Interviewer: The surface in question is mostly loops, bordered by some strand and helix, on a bacterial Knr4/Smi1-like domain-containing protein. A nanobody covers it.

The target is: MASIVYTIQNLPNLLPLKAASNTEITDAELQLRIRFSDEYKAYLSTFGAIIADGIELTGVAKSEHRNVVPVTKQEWDLNNNVPHTMYVVESTGIDGVIIWQDTSGLIYQTSPGTQPKQIAKSLNDYIIGRTK

The starting nanobody is: QVQLQESGGGLVQAGGSLRLSCAASGSLSSIYTAGWYRQAPGKQREFVAISAEGRTSYAGSVKGRFTISRDNAKNTVYLQMNSLEPEDTAVYYCNVKDGFKDYWGQGTQVTVSA

How do they meet?

Designer: Numbering sequentially along each chain, with no antibody scheme, the nanobody's CDR2 lies across target L14, L15 and L17 and reaches the loop carrying K62, S63 and R66. CDR1 also meets that loop, while CDR3 touches target S91. Every structure and change in binding here is predicted rather than measured.

Interviewer: Each mutant is built on the best design so far, the incumbent. Does E53S undermine what the starting design does well?

Designer: Yes, predicted binding falls sharply. Binder E53 rests against target L17 and K62, hydrogen-bonds to the backbone of K62 and S63, and forms a salt bridge with R66. Serine probably lacks the reach and charge for this, and the mutant has no reliable pose.

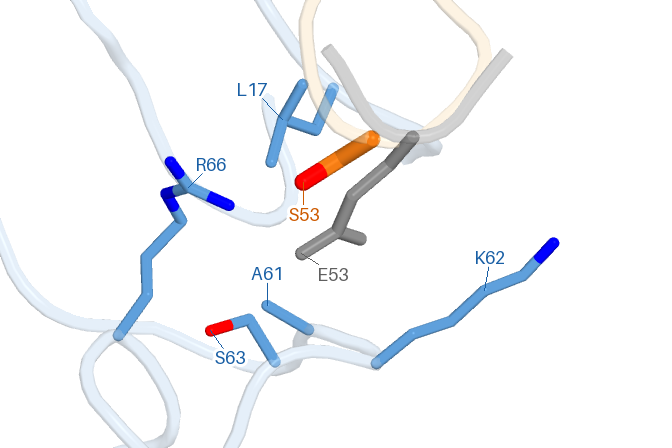
E53S laid onto the earlier pose, with the old side chain gray, the new one orange, and target residues including K62, S63 and R66 blue. Here and below, any dashes link polar atoms that lie close in one sampled model; the discussion ignores those that don't recur across predictions.

Interviewer: Is the A52D mutant worse at binding than the incumbent?

Designer: Yes, it is predicted to be worse. Alanine only grazes target L15, L17, I51 and R66. Aspartate packs against I51 and pairs with R66, which looks helpful, so the contacts don't explain the loss.

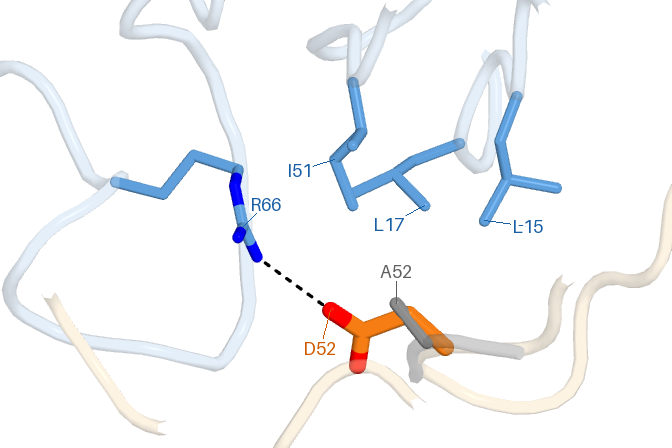
A52D beside target L15, L17, I51 and R66.

Interviewer: Is A52L a gain-of-affinity mutation?

Designer: No, it reduces predicted affinity. Leucine presses on target L17, I51 and R66, but binder E53 loses its salt bridge to R66. The added bulk may disturb that pairing.

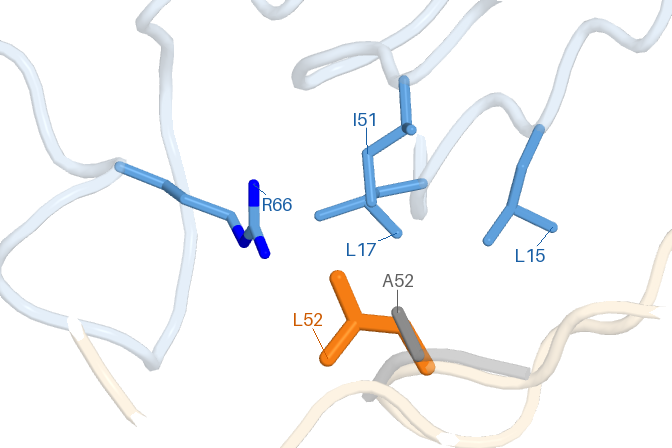
A52L among target L15, L17, I51 and R66.

Interviewer: Do T33S, S51H and E53V together undermine the incumbent?

Designer: Yes, severely, in the prediction. Binder T33 and E53 normally hold target R66, while binder S51 skims target L15. No convincing arrangement emerges for the mutant. Losing glutamate is a plausible cause, though these mutations aren't separated.

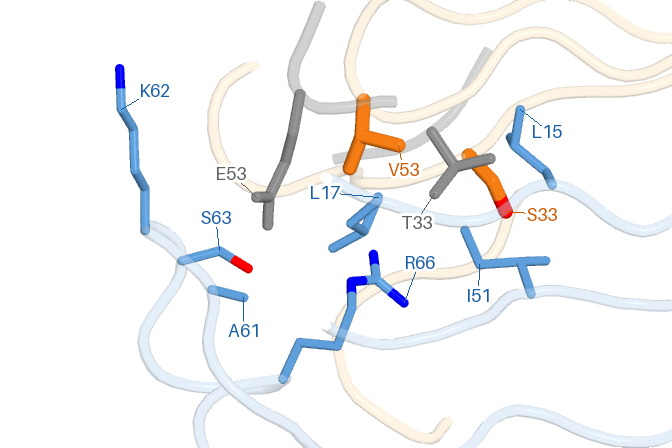
E53V and T33S near target K62, S63 and R66.

Interviewer: Does A52V bind worse than the incumbent?

Designer: No, it is predicted to bind better and becomes the incumbent. Valine settles against target L15, L17, I51 and R66, apparently filling space while sparing binder E53's salt bridge. The pose shifts: binder Y32, T33 and K97 gain contacts with target K62, S63 and H65, respectively, while binder F47, I50 and E53 release target N13, L15 and L17.

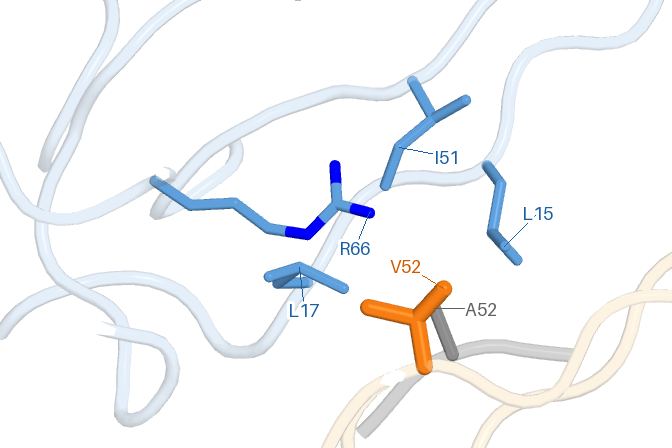
A52V with target L15, L17, I51 and R66.

Interviewer: Does combining I31L, V52A and F100W gain affinity?

Designer: Yes, computed affinity improves, and all three carry forward. Binder L31 meets target K62 and S63, where isoleucine has no lasting contact, and alanine loosens the packing at 52. Phenylalanine at 100 lies against target E64, H65, P70, V71 and Q74; tryptophan instead covers H65 and S91. The pose shifts again, restoring the contacts just released but costing binder Y32 and T33 their hold on the target's K62–S63 stretch. No single mutation can take the credit.

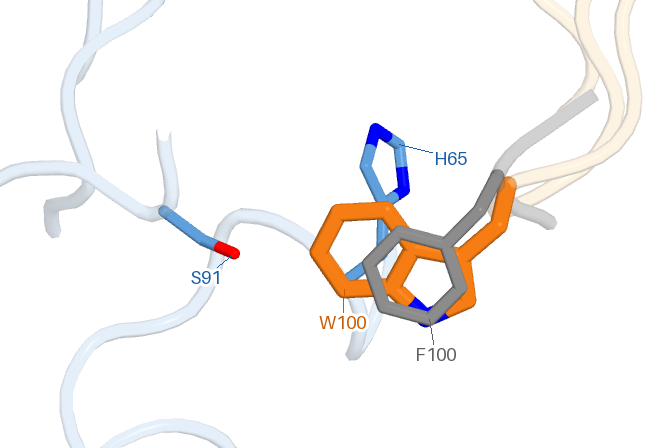
F100W near target H65 and S91, with the old binder laid onto the new pose.

Interviewer: Does E53F undermine that interface?

Designer: Yes, modelled binding is far worse, with no dependable pose. An aromatic ring can neither accept glutamate's hydrogen bonds from the target backbone nor match the charge on target R66, which probably explains it.

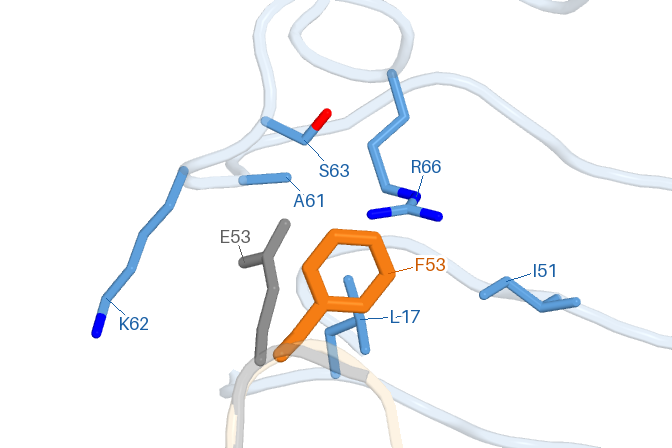
E53F laid onto the earlier pose, near target K62, S63 and R66.

Interviewer: Is the T33D mutant a worse binder?

Designer: No, it is predicted to be better and takes over as incumbent. A hydrogen bond to target R66 becomes a salt bridge, seemingly outweighing repulsion from nearby target E56. Binder I50 also gains target I51, while binder L31 leaves target S63.

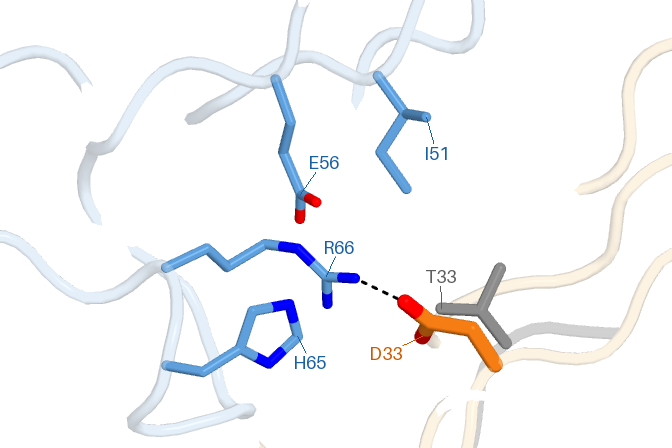
T33D beside target I51, E56, H65 and R66.

Interviewer: Is A52V a gain-of-affinity mutation in this background?

Designer: No, predicted affinity drops, so alanine stays. Valine packs against target L15, L17 and I51, but binder I50 loses target I51, and binder E53 loses target L17 and the R66 salt bridge. As with leucine, extra packing seems a poor trade when that bridge breaks.

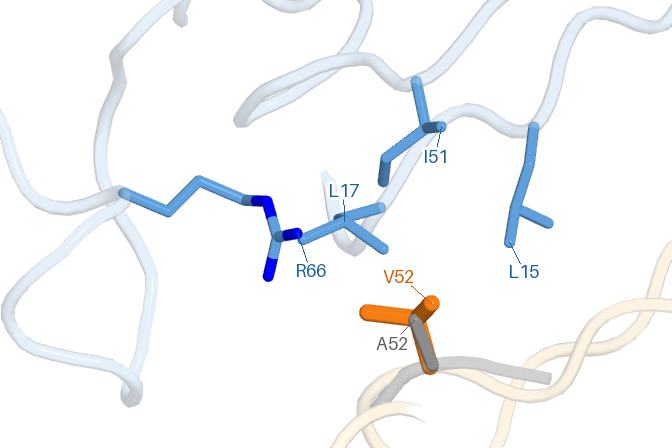
A52V amid target L15, L17, I51 and R66.

Interviewer: Do A52M, E53N and G99Y undermine what the incumbent does well?

Designer: Yes, the predicted loss is large, and the nanobody can't be placed with confidence. Binder A52 and G99 make only glancing contact, the latter with target H65. Removing E53's charge is again suspect, though the bulkier replacements could contribute.

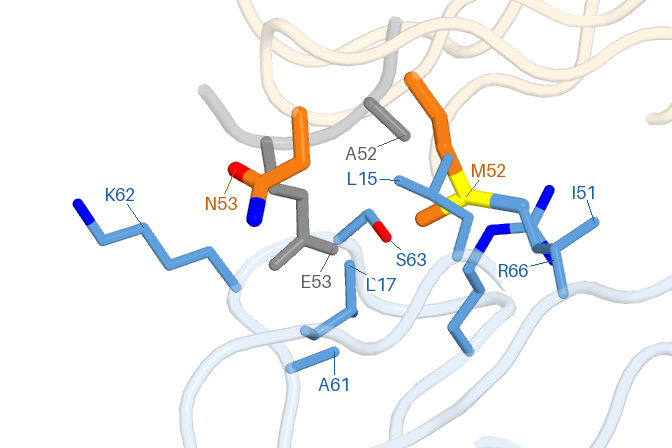
E53N and A52M near target L17, I51, K62 and R66.

Interviewer: Is S57T worse at binding?

Designer: No, the predictions are comparable, and serine stays. Threonine keeps the hydrogen bond to target L14's backbone and the contact with L15. It adds packing against L14, while binder W100 loses target S91.

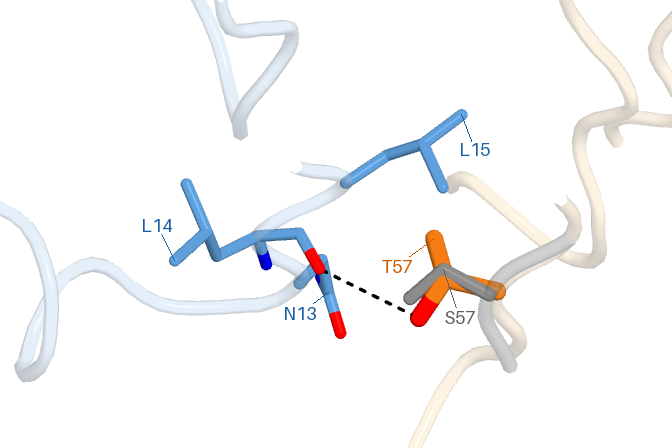
S57T beside target N13, L14 and L15.

Interviewer: Do L31I, R55D and W100F together raise affinity?

Designer: No, expected affinity falls steeply. Position 31 still touches target K62, and phenylalanine trades target S91 for E64, P70 and Q74. Binder R55 spans target L15, L17 and K18 and bonds to L17's backbone, whereas aspartate keeps only L15. Binder I50 also loses target L15, and binder S57 its backbone bond. This mutant alone can't assign blame.

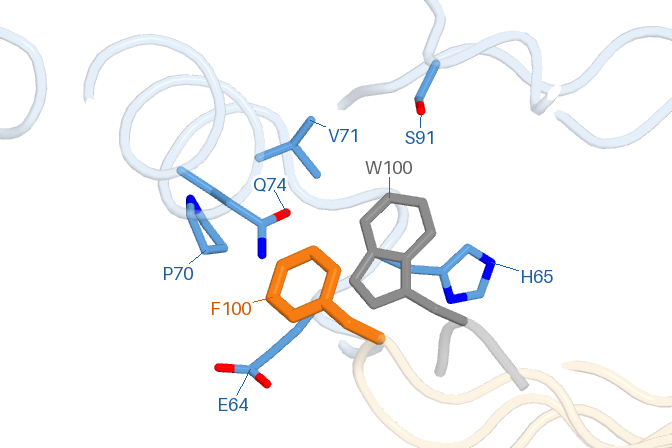
W100F with target E64, H65, P70, V71, Q74 and S91.

Interviewer: Does A59N undermine the incumbent?

Designer: No, it keeps pace in the prediction, though it isn't adopted. Either side chain merely brushes target N13, so there is probably little to gain or lose.

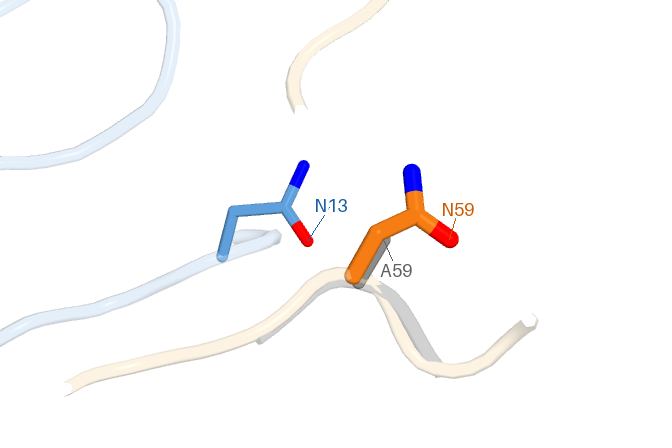
A59N next to target N13.

Interviewer: Is the K97S mutant a weaker binder?

Designer: Yes, it is predicted to be much weaker. Binder K97 forms a salt bridge with target E56, while serine finds no stable partner. Binder L31 and W100 also lose packing, and new contacts from binder Y32 and E53 apparently can't compensate. Lysine may additionally ease the repulsion between target E56 and binder D33.

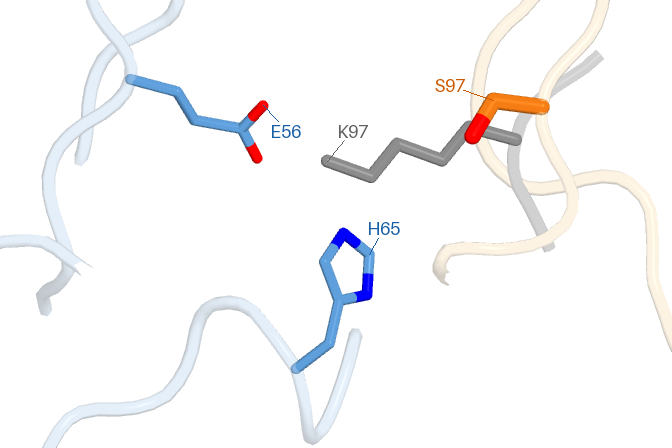
K97S near target E56 and H65.

Interviewer: Is R55D alone a gain-of-affinity mutation?

Designer: No, it greatly reduces computed affinity. Aspartate only skims target L15 through K18, losing arginine's packing and backbone bond, presumably because it is short and cannot donate that bond. R55D could therefore account for the loss in the earlier combination.

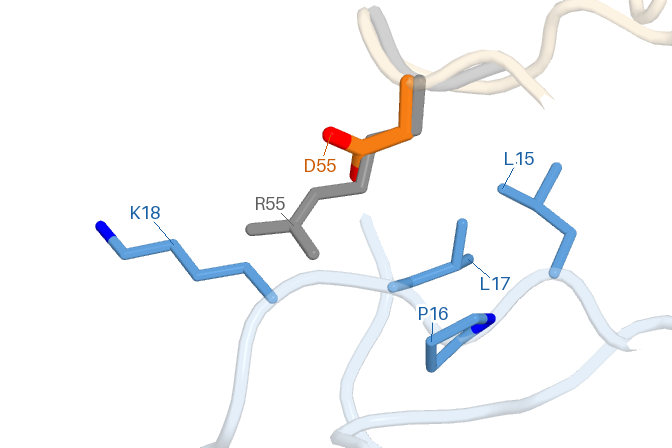
R55D alongside target L15, P16, L17 and K18.

Interviewer: Does S57V undermine the interface?

Designer: Yes, modelled binding worsens. Valine keeps target L15 but loses the bond to L14's backbone, and binder W100 swaps target S91 for Q74. Since similarly shaped threonine is tolerated, the hydroxyl seems to matter.

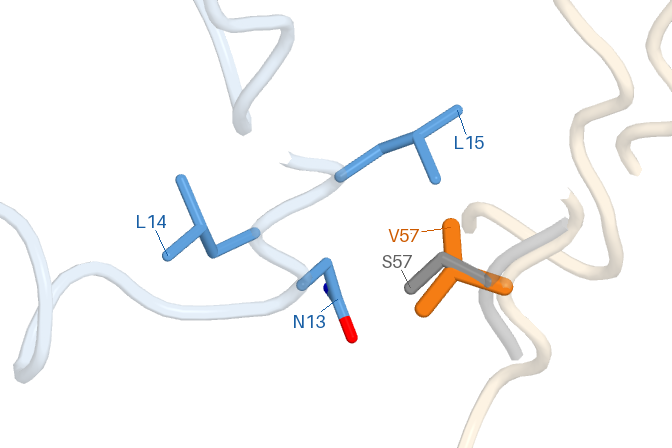
S57V beside target N13, L14 and L15.

Interviewer: Which design comes out best overall?

Designer: The one carrying I31L, T33D and F100W. It is predicted to bind far better than the start, with a confidently modelled interface.

Its sequence is: QVQLQESGGGLVQAGGSLRLSCAASGSLSSLYDAGWYRQAPGKQREFVAISAEGRTSYAGSVKGRFTISRDNAKNTVYLQMNSLEPEDTAVYYCNVKDGWKDYWGQGTQVTVSA

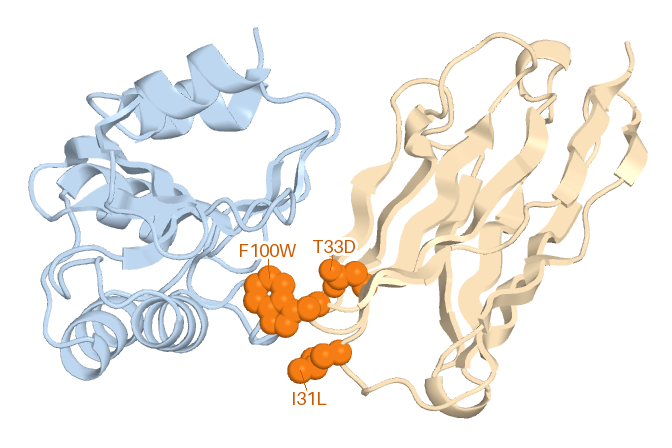
The final complex, with the target pale blue, the binder pale orange, and side chains differing from the start as orange spheres.

Interviewer: What does this target want from a binder?

Designer: The predictions favor matched charges: binder E53 and D33 around target R66, and binder K97 opposite target E56. They also favor side chains that bond to the target's loop backbone, namely glutamate at 53, arginine at 55, and serine or threonine at 57. Binder F47, I50, L31 and W100 supply packing, although the last two are supported only as part of a combination.

They disfavor replacing E53, putting aspartate at 55, or removing the charge at 97 or the hydroxyl at 57. Position 52 is best kept small, since valine helps only in the background where E53 keeps its salt bridge to target R66.